# Designing a minibinder against arsenate reductase

The target is a bacterial arsenate reductase, a glutaredoxin-dependent enzyme that converts arsenate to arsenite.

Target sequence: MNLIYYHNPRCSKSRQGLQLLGETPVVIREYLKDPLDIDELKALFKSLSLKPIEVIRSKEAKALGLSNMTDDEWIKAISDHPILLERPIISNGSKALIGRPPELISDFIK

Starting binder, 84 residues: SEEEIVKRIIQLQDRLARAYKDLLDYKRKEGPNSPSAKATERRIARLERLEKEAYRQLVAASGLPGEEDEQDFLNAVMKRIANQ

Predicted starting complex, target first:
């Protein structure tokens, strides 16, 4: 089972969480350069056990004029505008979590 | 000035993104304890200290309430500058 780390290197919390992984093998997905498609996002939200509205960066959504959308509409919006995705996220394929605060990343791999 | 601090933060973030990519490459090619990997870790630590300091300076200079998400705060300051 491979760990995937959804990473934004310009985000200090994303960098901090990556450091806390130490030498743990992980696939780094820079999701701003390699966006998740709809199927990948659906799988990720299932692993997070969260609705899309709980995972979007609300101020970025407001800047794009997005509000009051269904789960499927939010998923499409994140696929189109990856900046909307909260970060970092670590996943093992079955479970995932948002690393805010970054120390949760360390707890995930224990 | 706010603009100069914003430019410095953006520059530091670009340098951090490149340095982390270099670190991952050095660890893969030469091992996590290689001199190149260790030197890159030290450079990252220095850059992150400078980034944190620059964010503190921006909070002080802007007069805006801080944000839990540093990137949201940076975007708010840039929007205000653009509206001047």
């Amino acid at each position: 089972m491979n760990l995937i780390y959804y990473h934004n290197p310009r985000c200090s919390k994303s960098r901090q969480g990556l450091q806390l992984l130490g030498e743990t093998p992980v696939v780094i997905r820079e999701y701003l350069k390699d966006p998740l498609d709809i199927d990948e996002l659906k799988a990720l939200f299932k692993s997070l056990s969260l609705k899309p509205i709980e995972v979007i960066r609300s101020k970025e959504a407001k800047a794009l004029g997005l509000s009051n959308m269904t789960d499927d509409e939010w998923i499409k919006a994140i696929s189109d505008h990856p900046i909307l995705l909260e970060r970092p996220i670590i996943s093992n394929g079955s479970k995932a979590l948002i690393g805010r605060p970054p120390e949760l990343i360390s707890d995930f791999i224990k | 000035s706010e603009e100069e601090i914003v430019k410095r933060i953006i520059q530091l973030q670009d340098r951090l993104a490149r340095a982390y990519k270099d670190l991952l490459d050095y660890k893969r090619k030469e091992g996590p304890n290689s001199p190149s990997a260790k030197a890159t870790e030290r450079r990252i630590a220095r850059l992150e200290r400078l980034e944190k300091e620059a964010y503190r300076q921006l909070v002080a200079a802007s007069g805006l309430p801080g944000e839990e998400d540093e990137q949201d705060f940076l975007n708010a300051v840039m929007k205000r500058i653009a509206n001047q």

The site is rich in charge. Binder helix 1 lies against target Pro9, Arg10, Arg15 and Gln19, while helix 2 offers glutamates to Arg15. Helix 3 and the acidic loop before it face target Arg57, Lys59, Arg87 and Arg100, with the target's Glu60 and Glu86 close by.

All structures and binding outcomes here come from computer modeling, and none is measured. Every mutation is in the binder, and each variant is compared with the working design, the best one up to that point.

## Helix 3 and the loop before it

What happens when Glu67 to Ala is combined with Asp72 to Glu?

Prediction: The pair is predicted to impair binding severely. Ala67 cannot form the salt bridge that Glu67 makes with target Lys59. Glu72 still rests against Lys59 but lacks the aspartate's bridge to target Arg57. Binder Glu68 and Lys27 lose their salt bridges too. Weaker charge pairing is a plausible cause, though neither mutation can be blamed individually.

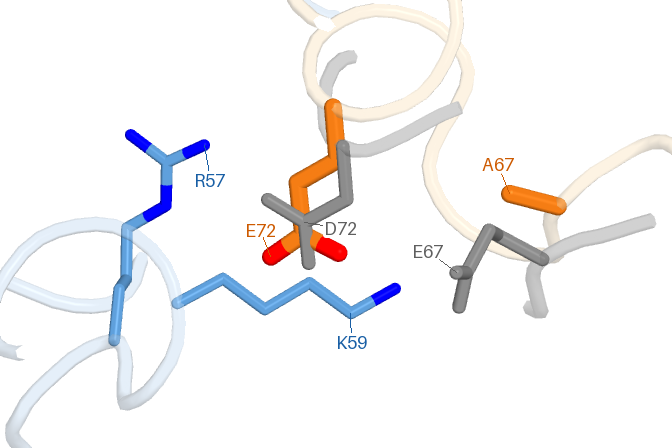
Asp72 to Glu and Glu67 to Ala near target Arg57 and Lys59, with old side chains gray, new ones orange and target residues blue. Only one of the repeated predictions is pictured each time, with dashes for its possible hydrogen bonds; the text follows the consensus of the predictions, so the two can differ.

How does a charge reversal, Asp72 to Arg, fare?

Prediction: Predicted binding is greatly reduced. Asp72 pairs with target Arg57 and touches Lys59, whereas the arginine variant cannot be docked with confidence. A long, positive side chain would probably be repelled by both, despite target Glu60 nearby.

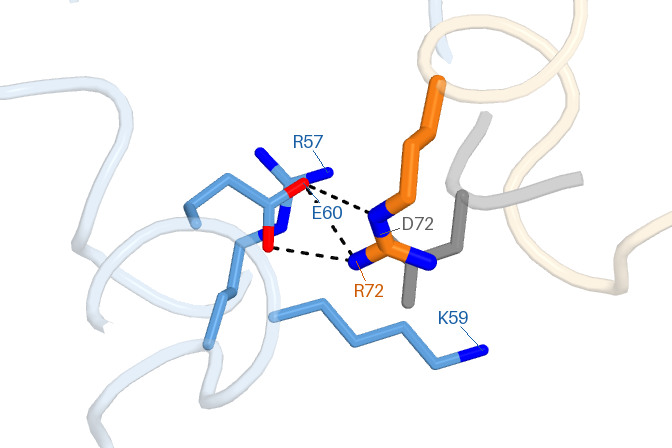
Asp72 to Arg beside target Arg57, Lys59 and Glu60.

What about Asp72 to Asn, which keeps the size and removes the charge?

Prediction: This variant is expected to be a weaker binder. Asn72 stays against target Lys59 and no longer puts a negative charge near Glu60, but its link to Arg57 becomes a hydrogen bond instead of a salt bridge. It may give up that attraction without adding enough in return.

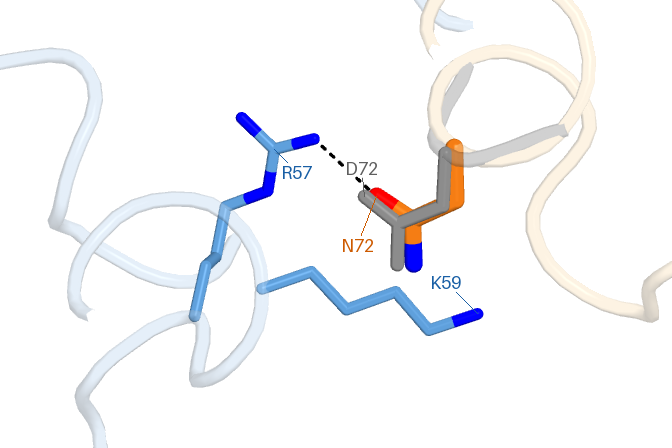
Asp72 to Asn with target Arg57 and Lys59.

## Helix 1 and the start of helix 3

What is the effect of Leu16 to Glu together with Lys27 to Arg?

Prediction: The predicted effect is strongly negative. In the working design, Leu16 leans on target Arg15 and Lys27 pairs with target Glu23. The variant has no reliable modeled placement, so its contacts cannot explain the result. Glutamate might sit poorly where leucine offers a nonpolar surface, but the two mutations are not separated.

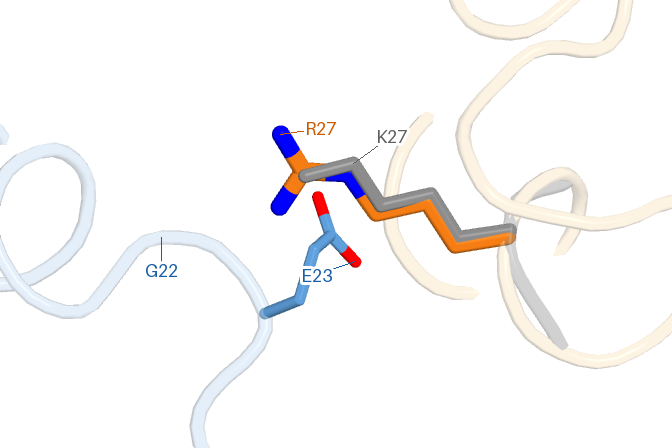
Lys27 to Arg near target Gly22 and Glu23, with the variant superimposed on the earlier design's pose.

How does the binder respond to Lys21 to Tyr plus Gln71 to Glu?

Prediction: Predicted binding is improved. Lys21 has no lasting contact with the target, but Tyr21 settles against His7, Ile28 and Glu30 and hydrogen bonds to Glu30. Gln71 only grazes target Arg10, Arg57 and Arg87, while Glu71 forms salt bridges with the latter two and a hydrogen bond with target Asn8. Binder Leu24 also meets target Leu18, although the salt bridges from binder Lys27 and Glu68 disappear.

An aromatic ring suits a partly nonpolar patch, and a carboxylate suits a group of arginines, so either mutation could be responsible. Both are carried into the working design.

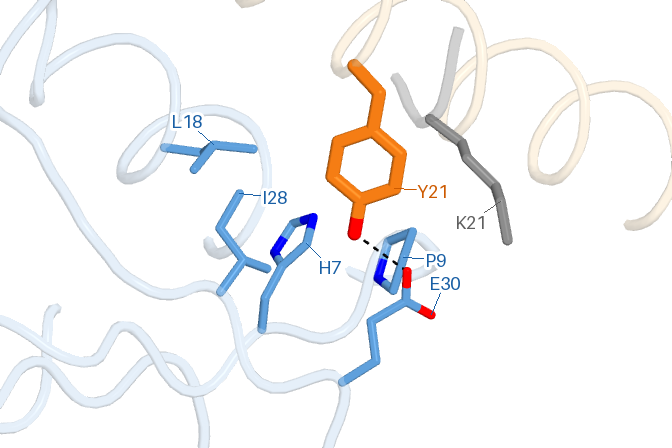
Lys21 to Tyr among target His7, Pro9, Leu18, Ile28 and Glu30.

## The acidic loop and its neighbors

What does Asp69 to Asn do?

Prediction: It underperforms in silico by a wide margin. Asp69 forms salt bridges with target Arg87 and Arg100, and Asn69 hardly reaches either. Since the side chains are nearly the same shape, the negative charge probably matters here, enough to outweigh its closeness to target Glu86.

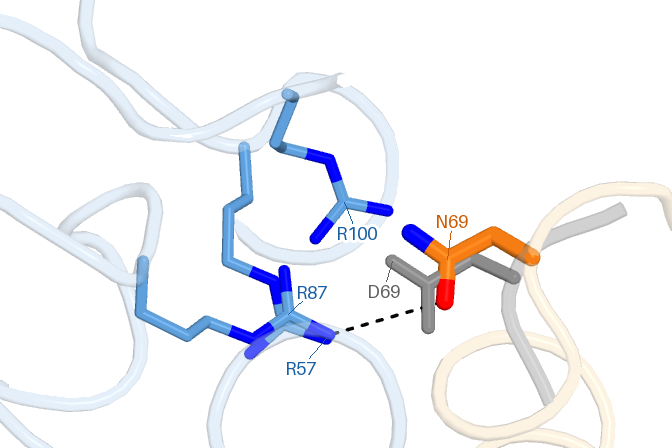
Asp69 to Asn facing target Arg57, Arg87 and Arg100.

And if Asp69 to Asn is accompanied by Asn75 to Arg?

Prediction: Predicted binding is again sharply reduced. Arg75 lies against target Glu60 and replaces the asparagine's hydrogen bond to it with a salt bridge. However, Asn69 remains largely detached from the target arginines, and binder Glu71 loses its bridge to Arg57. The new ion pair apparently cannot make up for the neutral residue at position 69.

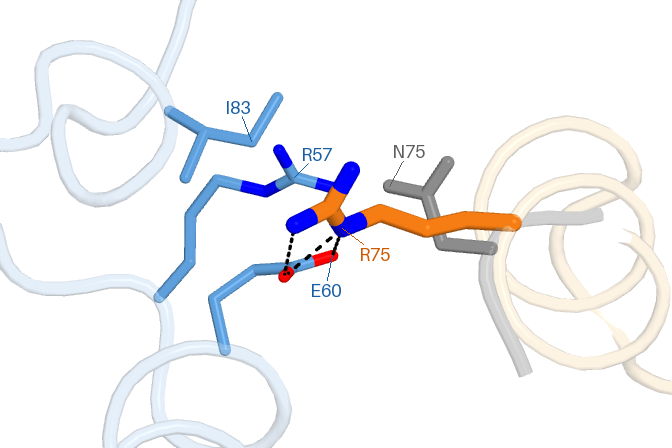
Asn75 to Arg near target Arg57, Glu60 and Ile83.

## Side chains across the three helices

How does a smaller ring on helix 1, Tyr20 to His, compare?

Prediction: Predicted binding is essentially unchanged. Histidine lies against target Arg15 and Gln19 as tyrosine does, which suggests that either flat ring can cover them. Binder Tyr21 loses some packing and Glu71 its bridge to target Arg57, without evident cost. The working design keeps Tyr20.

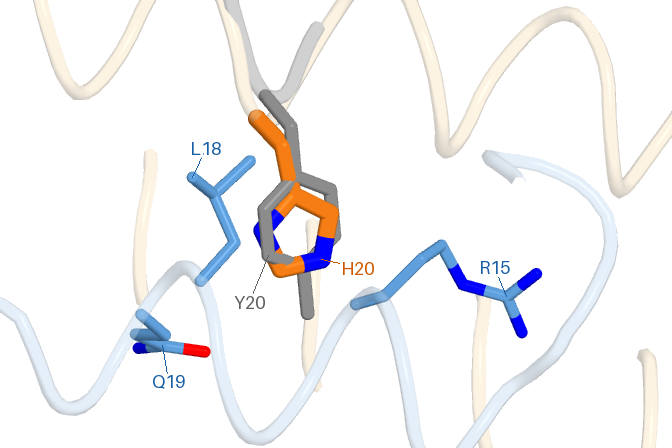
Tyr20 to His alongside target Arg15, Leu18 and Gln19.

What follows from Glu71 to Trp?

Prediction: The predicted effect is neutral. The hydrogen bond to target Asn8 and the salt bridges to Arg57 and Arg87 give way to packing against Arg10 and Arg87. Aromatic rings often stack well on arginine, so one kind of attraction may be replacing another. Glu71 is retained.

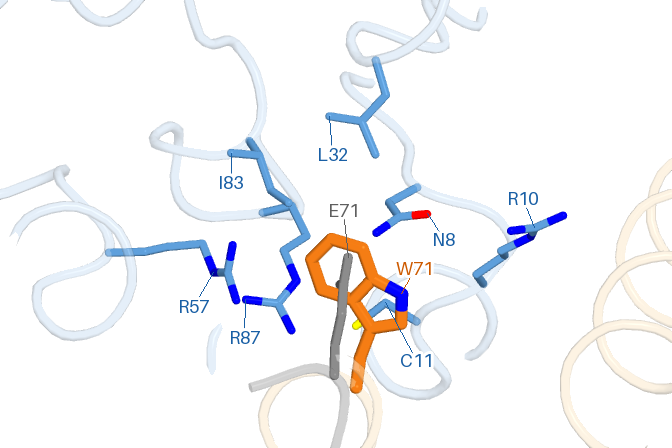
Glu71 to Trp surrounded by target Asn8, Arg10, Arg57 and Arg87.

What does Asp72 to Glu do on its own?

Prediction: Predicted binding stays about the same, and the mutation is not adopted. Like aspartate, Glu72 bridges to target Arg57, touches Lys59 and sits near the like charge of Glu60. This casts suspicion on Glu67 to Ala in the earlier pair, although the working design has changed since then.

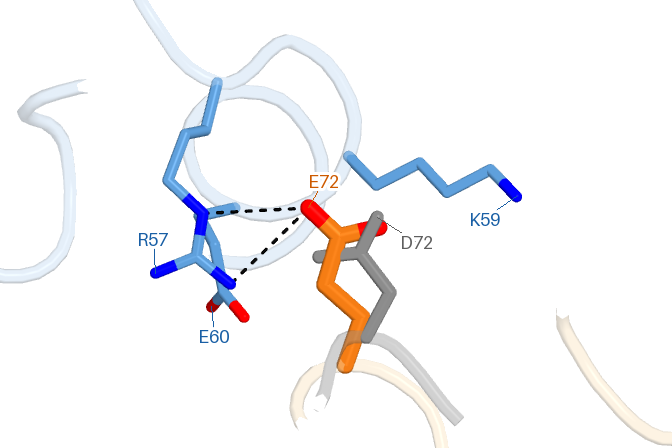
Asp72 to Glu next to target Arg57, Lys59 and Glu60.

How do Asp14 to Gly and Pro32 to Val perform together?

Prediction: There is no appreciable change in predicted binding. Asp14 by now only brushes target Arg10, so glycine gives up little. In the loop after helix 1, Val32 touches target Glu23 just as proline does, and binder Leu23 gains contact with target Gln19. Both mutated positions seem peripheral, and neither mutation is kept.

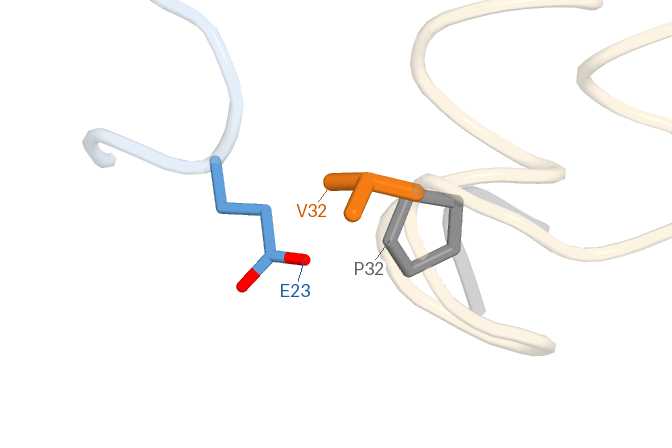
Pro32 to Val beside target Glu23.

What is the result of Ala37 to Val in helix 2?

Prediction: Predicted binding is unchanged. Neither side chain makes sustained contact with the target, so the added bulk presumably has nothing to act on. Ala37 stays.

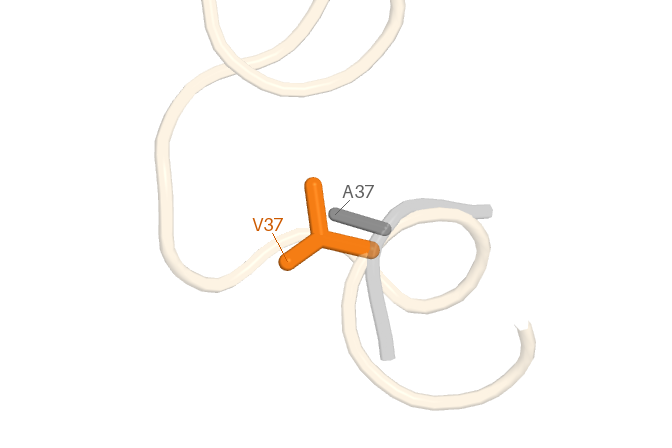
Ala37 to Val, with no target residue close enough to be drawn.

## Helix 1 and the charged patch

What happens with Ala17 to Pro and Asp72 to Gln?

Prediction: The variant is expected to be a much weaker binder. Pro17 preserves alanine's contact with target Pro9, but proline lacks a backbone NH and can distort a helix. That might explain why binder Tyr21, one turn along, loses packing on target His7 and Glu30. Gln72 touches target Arg57, Lys59 and Glu60 without the aspartate's salt bridge, while binder Asp69 picks up a bridge to Arg57. Either mutation could account for the decline.

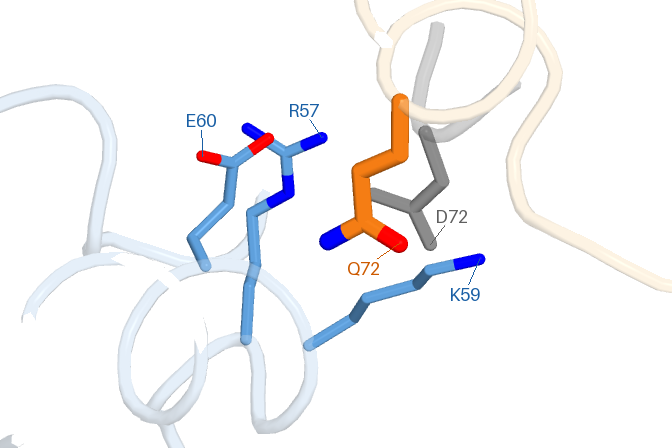
Asp72 to Gln against target Arg57, Lys59 and Glu60.

How does Tyr20 to Trp with Asp69 to Arg turn out?

Prediction: The combination is predicted to impair binding heavily. Trp20 keeps the contacts with target Arg15 and Gln19 and adds Leu18, while binder Tyr21 and Leu24 lose packing. Arg69 pairs with target Glu86 but brings positive charge close to Arg57, Arg87 and Arg100. Repulsion there would fit the result for Asn69, though the larger ring may also contribute.

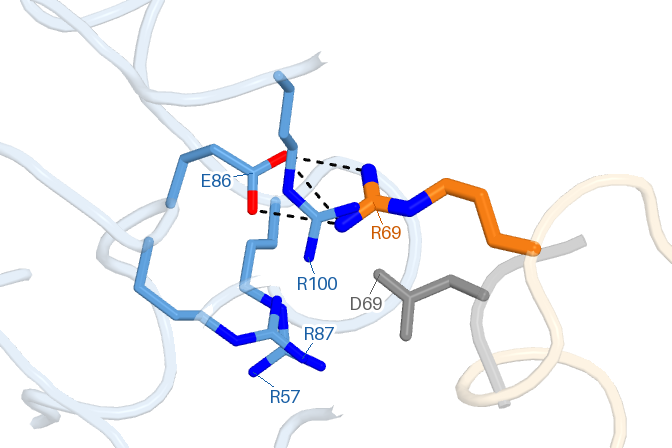
Asp69 to Arg amid target Arg57, Glu86, Arg87 and Arg100.

What about Asp72 to Thr?

Prediction: This variant outperforms the working design in silico. Threonine gives up the salt bridge to target Arg57, but it hydrogen bonds to both Arg57 and Glu60 and fits against Lys59 and Glu60. Binder Asp69 trades its bridge to target Arg100 for one to Arg57, and binder Asn75 loses its hydrogen bond to Glu60.

A hydroxyl can both donate and accept hydrogen bonds, which probably suits a position between opposite charges. Neutrality alone seems insufficient, since asparagine, in the starting design, bonds only to Arg57. Thr72 joins the working design.

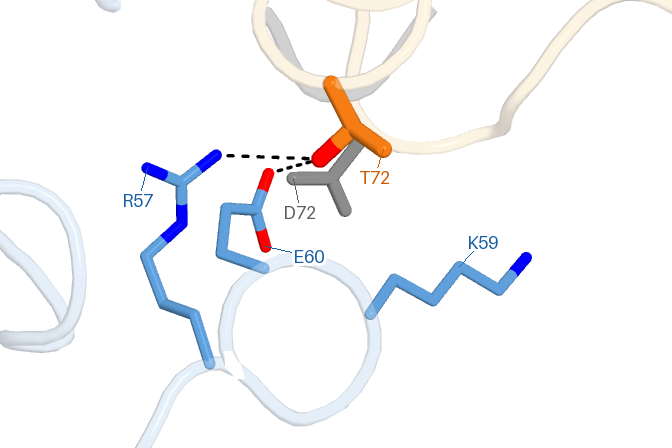
Asp72 to Thr with target Arg57, Lys59 and Glu60.

What is the effect of Leu16 to Trp plus Lys79 to Tyr?

Prediction: The predicted effect is strongly negative, so Leu16 and Lys79 remain. Trp16 extends leucine's contact with target Arg15 to include Gln19, and Tyr79 loses the lysine's faint contact with target Ala63. Binder Lys27 regains its bridge to target Glu23, but binder Ala17, Tyr20 and Tyr21 come away from target Pro9, Arg15 and His7, respectively. The bulky indole may displace helix 1, though its effect is not isolated.

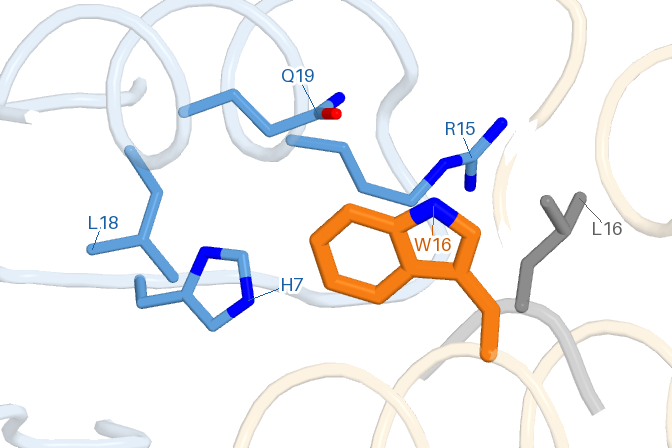
Leu16 to Trp near target His7, Arg15, Leu18 and Gln19.

## The whole interface

The best design carries Lys21 to Tyr, Gln71 to Glu and Asp72 to Thr. It is predicted to bind far better than the starting design, and its interface is modeled with confidence.

Final sequence: SEEEIVKRIIQLQDRLARAYYDLLDYKRKEGPNSPSAKATERRIARLERLEKEAYRQLVAASGLPGEEDEETFLNAVMKRIANQ

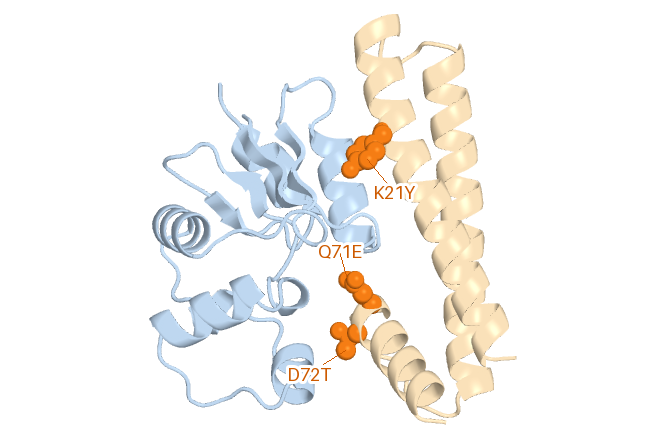
The final complex, with the target pale blue, the binder pale orange and side chains that differ from the start shown as orange spheres.

Along helix 1, the predictions favor close packing: binder Ile10 and Gln13 on target Arg10, Ala17 on Pro9, Leu16 on Arg15, and Leu24 on Leu18. Tyrosine or histidine serves at binder position 20. Tyr21 covers target His7, Leu18 and Ile28 and hydrogen bonds to Glu30. From helix 2, Glu48 and Glu51 pair with target Arg15.

At the charged patch, the predictions favor an acid at binder position 69, facing the target arginines, and probably at 67, facing Lys59. Position 71 accepts glutamate or tryptophan, and position 72 does best with threonine's small, hydroxyl-bearing side chain between target Arg57 and Glu60.

The predictions argue against neutralizing Asp69 and against arginine or asparagine at 72. Arginine at 69, glutamate or tryptophan at 16 and proline at 17 also look unpromising, although each is seen only alongside another mutation.